# Editing an antibody against a DUF4440 domain-containing protein

The target is a DUF4440 domain-containing protein, and the binder is an antibody Fv, a pair of heavy and light variable domains. Every structure and binding outcome here comes from computation rather than experiment.

Target sequence: MAYMQIADHLKSLEERLLDPNIRRDSNAVASQLTDDFVEFGSSGRVFDKATILEDLKAEPPHPASLLSDFKTRELAPNVVLATYKATRRNAAGELIGQSWRSSIWTLINGQWQITFHQGTPIPAAPMPTTPNPPAPQK

Starting design: VH: QVQLVQSGAEVKKPGASVKVSCKGSGYDFEGNLEHWVRQAPGQRLEWIGEINPKKGSTRYNQKFKGRVTLTVDISASTAYMELSSLRSEDTAVYYCARTDLDEYFKIIWGQGTLVTVSS VL: DVVMTQSPLSLPVTPGEPASISCRSSQSLDSAWDYDYLNWYLQKPGQSPQLLIYGAMERASGVPDRFSGSGSGTDFTLKISRVEAEDVGVYYCMQRSTRTKTFGQGTKVEIK

This is the structural model for those sequences.
């Protein structure tokens, strides 16, 4: 078994899930998730498969997140941990934010599916500020 | 050019019903979602619900579920909002709005319909 | 339901200066894989609301680049880099991450 071919395949599947034009297709996303899939979102919200399919279908167009630092580690036969950095930019190219992501992929009936996904926000460095109006209390 | 034209102001007594119309022109009526939003005097905007004209499917703010009915007449390119069992706190300007399913950030609002509920 | 809280509720500004409006939600507005279902609207005096920002950070078509949105999860900010006289009105944040939509209280921006 060529582990690097599996890693490249899982990387491409993760990239599809970072693309709003692809991930709004409920059938495509459903085929990549186990029925008991859970995501711990970077803000602490918990998603199940049904919630994800409905939310992503309603997603408006925006640039796909950039995937970098993709790594895999086999945890058990047919069970792979994937980790990567996701970078979000708006349509003007401005950096919105970054997060560390982790997924547990399982091979079920010849098909790789995610059973767990988690995001952890990467704090932005303090940016040089322009003066804001004084914030009155209240 | 895209327009949403709403029916005129209404004065109603508590317990009555009101039906506000919203006629669209200049766009593909079935390619959009139709939304309803209200604003009571001095209050925040409040989403009432939405309807997909092509599918007929609706989504309602739970606050209004059971009192509000959204419908469409596709041949007339017109959406309707009916609110029953009116109370004085239902006095507001009622807006329809549409969003394009493919260009979701394009939103067009009607001019608003004042509904006054008084005894 | 999701409660949206804006601050400040009133914001007098000097033309040419920056302005900043905060919006907090009672629960996270993200979708799976980090899309934030937060919109900003401007209601100018005597007009219907108009969309400024969607997805927390994306400017709607025709919106000047002096408007920008930022934030994620529960804390969001609308900034105006250089306020102009035409920017007066009430600014609302709105969440659409649940099946329903809720608005913040509004922030009244006026020239002073």
């Amino acid at each position: 078994m060529a582990y690097m071919q599996i890693a490249d395949h899982l990387k491409s599947l993760e990239e599809r899930l970072l693309d709003p034009n692809i991930r709004r297709d409920s059938n495509a996303v459903a085929s990549q998730l186990t029925d008991d899939f859970v995501e711990f979102g970077s803000s602490g919200r918990v998603f199940d498969k049904a919630t994800i399919l409905e939310d992503l279908k309603a997603e408006p167009p925006h640039p796909a997140s950039l995937l970098s630092d993709f790594k895999t580690r086999e945890l058990a036969p047919n069970v792979v941990l994937a980790t990567y950095k996701a970078t979000r930019r708006n349509a003007a190219g401005e950096l919105i934010g970054q997060s560390w992501r982790s997924s547990i992929w399982t091979l079920i009936n010849g098909q790789w599916q995610i059973t767990f996904h988690q995001g952890t926000p990467i704090p932005a460095a303090p940016m040089p500020t322009t003066p804001n109006p004084p914030a009155p209390q209240k | 050019q895209v327009q949403l034209v709403q029916s005129g102001a209404e004065v109603k007594k508590p317990g009555a019903s009101v039906k506000v119309s919203c006629k669209g022109s200049g766009y593909d009526f079935e390619g959009n979602l139709e939304h309803w939003v209200r604003q009571a005097p001095g209050q925040r905007l409040e989403w009432i619900g939405e309807i997909n004209p092509k599918k007929g499917s609706t989504r309602y703010n739970q606050k209004f579920k059971g009192r509000v009915t959204l419908t469409v007449d596709i041949s007339a390119s017109t959406a309707y909002m009916e609110l029953s069992s009116l109370r004085s706190e239902d006095t507001a300007v009622y807006y329809c709005a549409r969003t394009d399913l493919d260009e979701y950030f394009k939103i067009i609002w009607g001019q608003g319909t004042l509904v006054t509920v008084s005894s | 339901d999701v409660v949206m809280t804006q601050s400040p509720l009133s914001l007098p500004v000097t033309p040419g200066e920056p302005a900043s409006i905060s919006c907090r939600s009672s629960q996270s507005l993200d979708s799976a894989w980090d899309y934030d279902y937060l919109n900003w609207y401007l209601q100018k005096p005597g007009q219907s609301p108009q969309l400024l920002i969607y997805g927390a950070m994306e400017r709607a078509s025709g919106v000047p680049d002096r408007f920008s949105g930022s934030g994620s999860g529960t804390d969001f900010t609308l900034k105006i880099s250089r306020v102009e006289a035409e920017d007066v009105g009430v600014y609302y944040c709105m969440q659409r991450s649940t099946r329903t939509k809720t608005f913040g209280q509004g922030t009244k921006v006026e020239i002073k």

Residues are numbered sequentially along each chain, not by an antibody scheme.

The starting design meets the target mostly through CDR-L1, the light chain's first binding loop. Light W33 sits among target L17, F37, I52 and H117. Light D30 hydrogen-bonds to target S43, light D34 forms a salt bridge with target R101, and light Y35 and Y37 lie along the target's D55 to H62 stretch. Heavy R59 adds a salt bridge to target E54, and heavy Y104 rests on target P60.

Each step edits the baseline, the best design so far, and is compared with it.

## Step 1: light W33→R

Light W33→R scores below the baseline. The tryptophan lies against target L17, F37 and I52 and hydrogen-bonds to target H117, while the model cannot place the arginine with confidence. A flexible, charged side chain is probably a poor substitute for a broad ring among these largely nonpolar neighbours. The tryptophan stays.

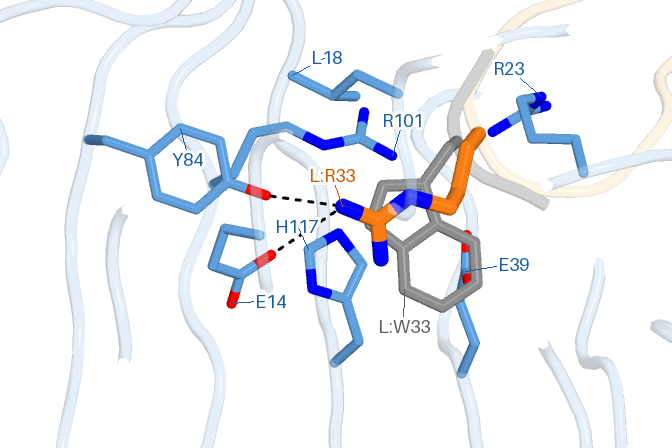
Light W33→R near target L18, R23, E39 and H117, with the old side chain in gray, the new one in orange and target residues in blue. In every panel, a dashed line is a polar contact in that particular model; a bond that most other predictions lack is treated as absent in the text.

## Step 2: light D30→E + light Y37→F

Light D30→E + light Y37→F makes the design far more likely to bind, by the model, and both edits enter the baseline.

Light E30 keeps the aspartate's hydrogen bonds to target S43 and R45. One carbon longer, it also lies along target G41, S42 and S43 and bonds to the backbone of both serines, whose turn plausibly suits a carboxylate. It does, however, come near the like charge of target E39.

Without the tyrosine hydroxyl, light F37 loses a hydrogen bond to the backbone of target D55, and it leans on target D55 and A58 instead of D55 and E59. Elsewhere, light Y54 gains a bond to the backbone of target P61, and light W33 loses its bond to target R23. Neither edit can be credited alone.

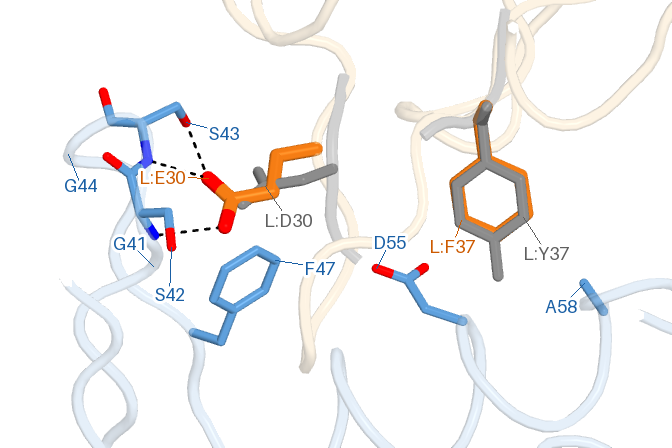
Light D30→E + light Y37→F, with target G41 to G44, F47, D55 and A58.

## Step 3: light A32→S

With light A32→S, the design scores below the baseline. Serine keeps the alanine's contact with target I52 and adds hydrogen bonds to target E39 and, through its own backbone, R23. Meanwhile, heavy R59 loses its salt bridge to target E54. The new bonds may not repay that loss and the cost of taking a hydroxyl out of water. The edit is dropped.

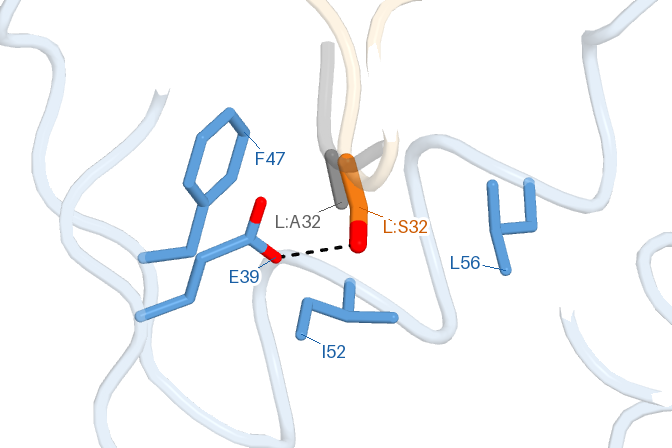
Light A32→S among target E39, F47, I52 and L56.

## Step 4: light F37→D

Light F37→D is less likely to bind, by the model, and is set aside. The ring rests on target D55 and A58 at the end of a helix, whereas aspartate finds no lasting contact. Its negative charge may also be unwelcome beside target D55 and E59.

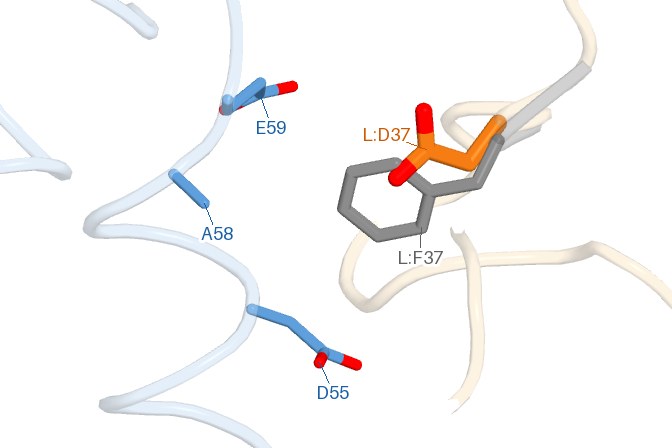
Light F37→D beside target D55, A58 and E59.

## Step 5: light W33→Q

The light W33→Q design scores below the baseline. Glutamine keeps the backbone bond to target E39, but trades contacts with target L17, I52 and H117 for R23 and R101. Light A32 also comes away from target I52. As with arginine, a polar side chain seems unable to replace the ring's nonpolar surface, so tryptophan remains.

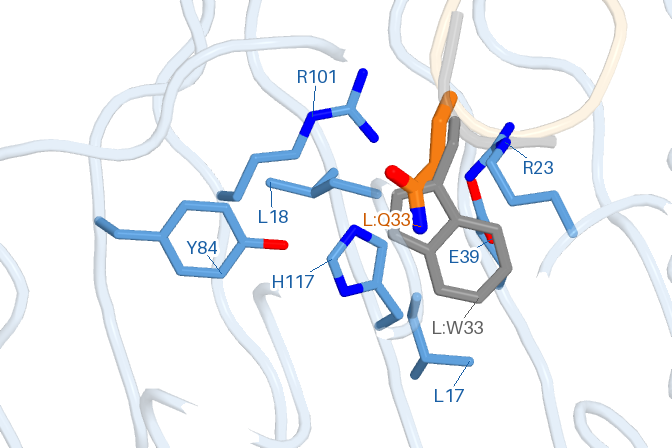
Light W33→Q with target L17, R23, E39, R101 and H117.

## Step 6: light A32→S + light T98→K

Together, light A32→S + light T98→K score below the baseline. The serine again bonds to target R23 and E39, and neighbouring light W33 shifts from target I52 toward L18, E39 and Y84. In CDR-L3, light T98 has no stable partner, while lysine puts a positive charge near target R45. Repulsion may contribute, but the serine alone already scores below this baseline, so the lysine's share is unknown. Neither edit is kept.

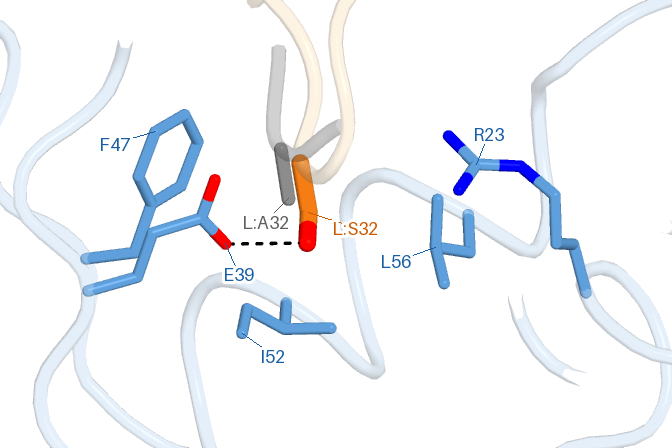
Light A32→S with target R23, E39, F47, I52 and L56.

## Step 7: light S31→G

Light S31→G scores above the baseline and is carried forward. Serine and glycine both only graze target F47 and D55, so the differences lie elsewhere. The backbone of light A32 gains a hydrogen bond to target D55, and heavy Y104 settles against target P60. On the other hand, light D34 loses its bond to target S99, and heavy K55 nears the like charge of target K57. Glycine allows backbone angles that other residues resist, which may let CDR-L1 fit the target's helix more closely.

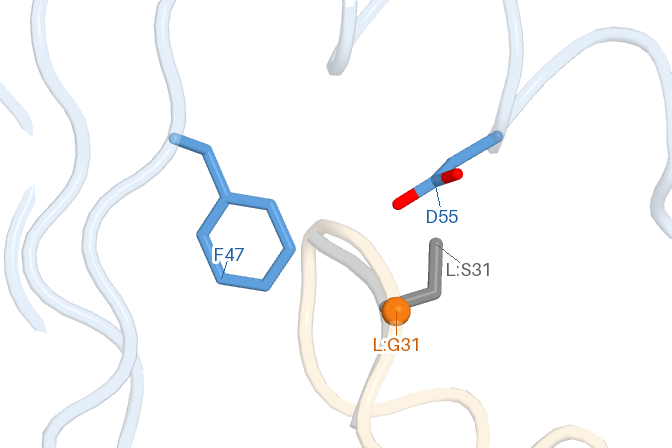
Light S31→G next to target F47 and D55.

## Step 8: light Y35→L

By the model, light Y35→L makes the design less likely to bind. Tyrosine spans target E59, P60 and H62, in the loop after the helix. Leucine reaches target D55 and E59 but leaves the proline and histidine, whose rings probably pair better with a flat aromatic face. The baseline keeps its tyrosine.

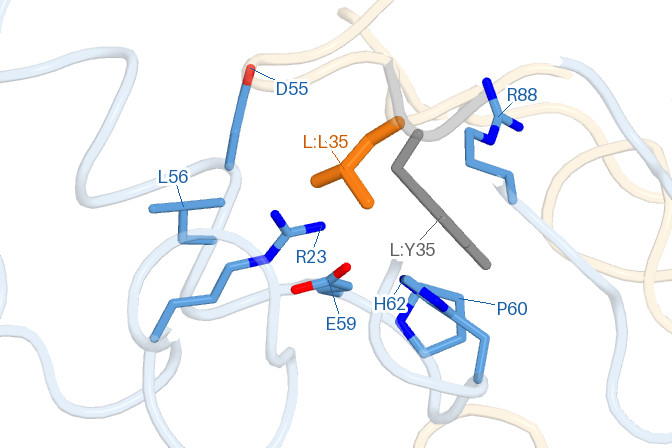
Light Y35→L with target D55, E59, P60 and H62.

## Step 9: light A32→S

Light A32→S, now beside light G31, scores about level with the baseline and is not adopted. Here the alanine touches target I52, D55 and L56. Serine keeps the I52 and L56 contacts and the backbone bond to D55, and swaps packing against D55 for another hydrogen bond to it, apparently an even trade. In step 3 its partner is target E39, a reminder that an edit's effect can depend on its neighbours.

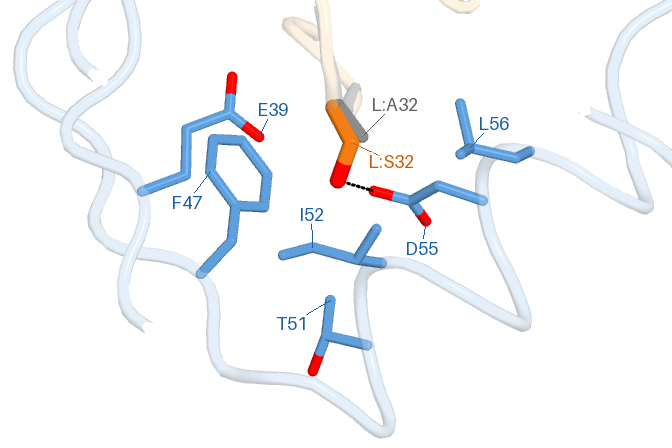
Light A32→S near target I52, D55 and L56.

## Step 10: light Y35→N

Light Y35→N scores far below the baseline and is discarded. Asparagine touches and hydrogen-bonds to target E59, but gives up the tyrosine's contacts with target P60 and H62. Heavy Y104 loses target P60 too. Taken with the leucine result, this suggests that covering the loop matters more than adding a polar bond at its edge.

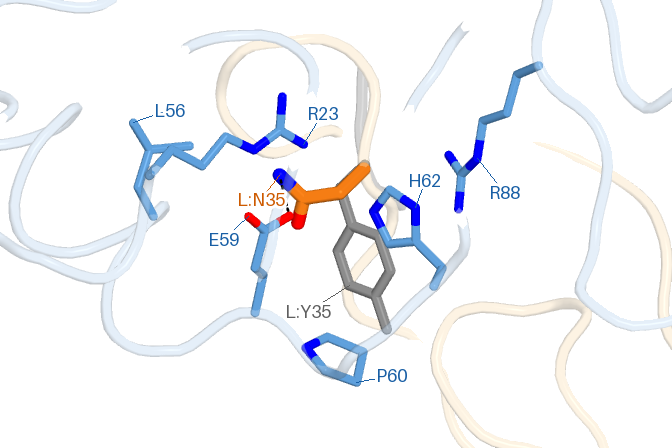
Light Y35→N with target E59, P60 and H62.

## Step 11: heavy D102→T

With heavy D102→T, the design is more likely to bind, by the model, and becomes the baseline. This CDR-H3 aspartate only brushes target P61, and threonine has no persistent contact, so the contacts do not explain the gain.

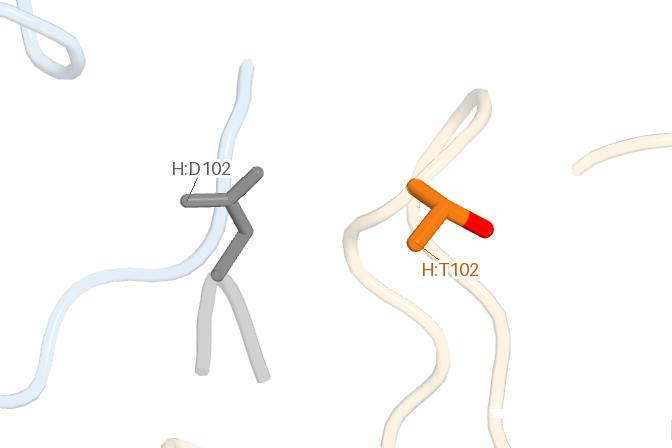
Heavy D102→T, with the old binder laid onto the new pose and no target residue close enough to draw.

## Step 12: heavy R59→G + light F37→V

The pair heavy R59→G + light F37→V scores far below the baseline, and neither edit is kept. Glycine removes the CDR-H2 salt bridge to target E54, and valine loses the ring's contacts with target D55 and A58. Light A32 also loses its backbone bond to target D55, though light D36 gains a salt bridge to target R88. Both edits remove contacts with the same target helix, and their effects cannot be separated.

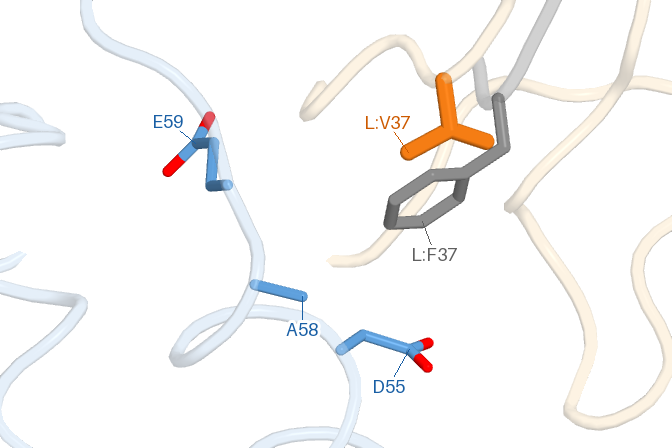
Light F37→V beside target D55, A58 and E59.

## Step 13: light R99→L

Light R99→L leaves the design about as likely to bind, by the model. The CDR-L3 arginine lies against target E54 and forms a salt bridge with target D55, and leucine does neither. The bridge may gain little over leaving both charges in water. The baseline is unchanged.

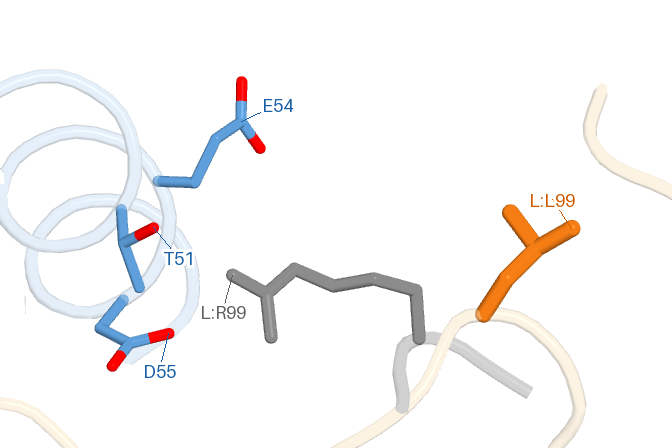
Light R99→L with target T51, E54 and D55.

## Step 14: light R96→I

After light R96→I, the design scores much the same as the baseline. Arginine hydrogen-bonds to the backbone of target A58, while isoleucine makes no lasting contact, so that bond appears dispensable. The edit is not carried forward.

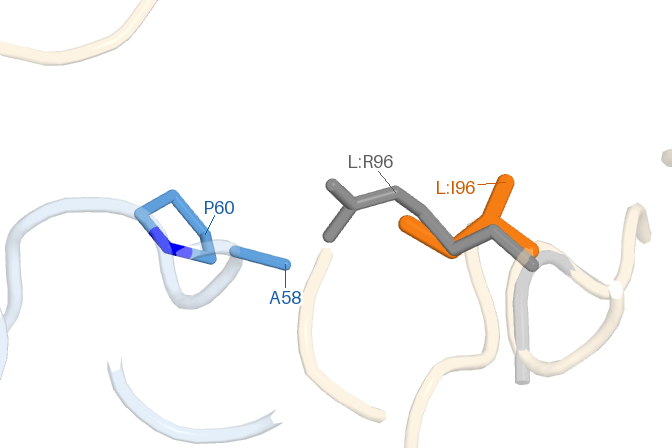
Light R96→I near target A58 and P60.

## Step 15: light F37→S

Light F37→S is far less likely to bind, by the model, so phenylalanine stays. Serine loses the contacts with target D55 and A58, and the changes spread. Light A32 loses its backbone bond to target D55 and its contact with L56, and heavy F105 leaves target P61. So small a side chain may fail to support the surrounding loops.

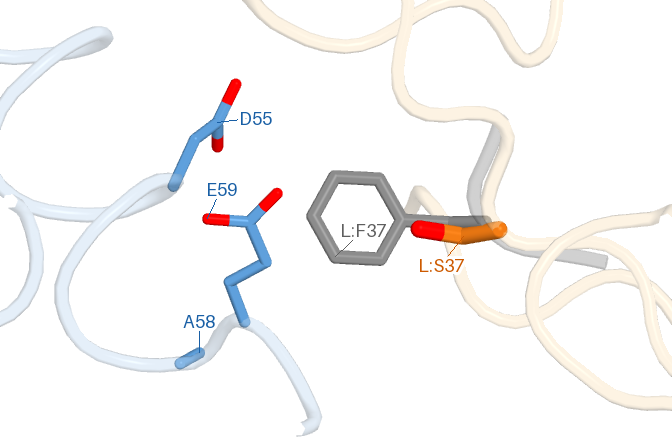
Light F37→S with target D55, A58 and E59.

## Step 16: light F37→N

Light F37→N scores on a par with the baseline, which stays as it is. Asparagine also lacks the ring's contacts with target D55 and A58, but the surrounding contacts survive, and light D34 gains a bond to the backbone of target S42. Losing the ring therefore cannot by itself explain the aspartate and serine results, and the contacts do not fully show why asparagine is tolerated.

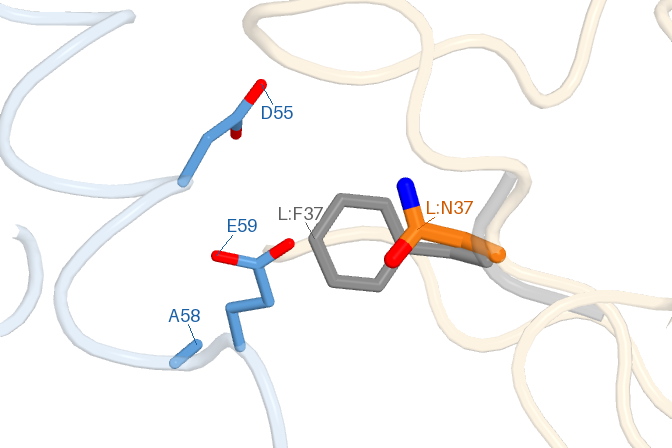
Light F37→N next to target D55, A58 and E59.

## The resulting design

The best design is the baseline from step 11, carrying light D30→E + light S31→G + light Y37→F + heavy D102→T. It scores far above the starting design, and its interface is predicted with confidence.

Final design: VH: QVQLVQSGAEVKKPGASVKVSCKGSGYDFEGNLEHWVRQAPGQRLEWIGEINPKKGSTRYNQKFKGRVTLTVDISASTAYMELSSLRSEDTAVYYCARTDLTEYFKIIWGQGTLVTVSS VL: DVVMTQSPLSLPVTPGEPASISCRSSQSLEGAWDYDFLNWYLQKPGQSPQLLIYGAMERASGVPDRFSGSGSGTDFTLKISRVEAEDVGVYYCMQRSTRTKTFGQGTKVEIK

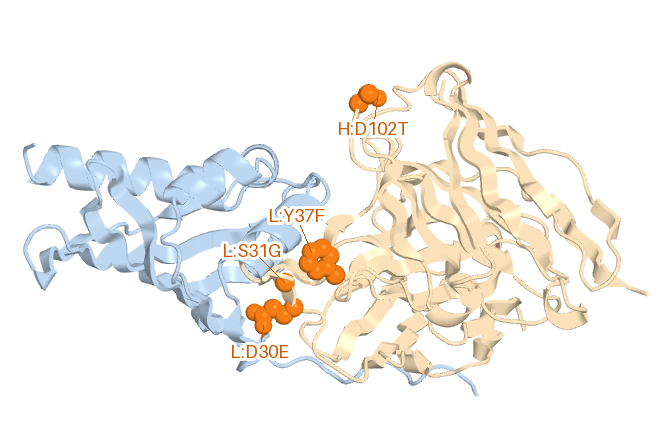
The whole final complex, with the target in pale blue, the binder in pale orange and side chains that differ from the start as orange spheres.

## What this target wants from a binder

The predictions favor an interface carried by CDR-L1, with tryptophan at light 33 against target L17, F37, I52 and H117, and tyrosine at light 35 across target E59, P60 and H62. They also favor glutamate at light 30, along the target's G41 to S43 turn, together with phenylalanine at light 37, where asparagine is tolerated as well. Glycine at light 31 and alanine at light 32 suit the approach to target D55, and threonine is preferred to aspartate at heavy 102.

The arginines at light 96 and 99 each look replaceable. Heavy R59 is prudent to keep, though its salt bridge is never tested alone. By the model, the edits to avoid are polar or charged replacements for light W33, leucine or asparagine at light 35, and aspartate or serine at light 37. Serine at light 32 is at best neutral, despite the hydrogen bonds it adds.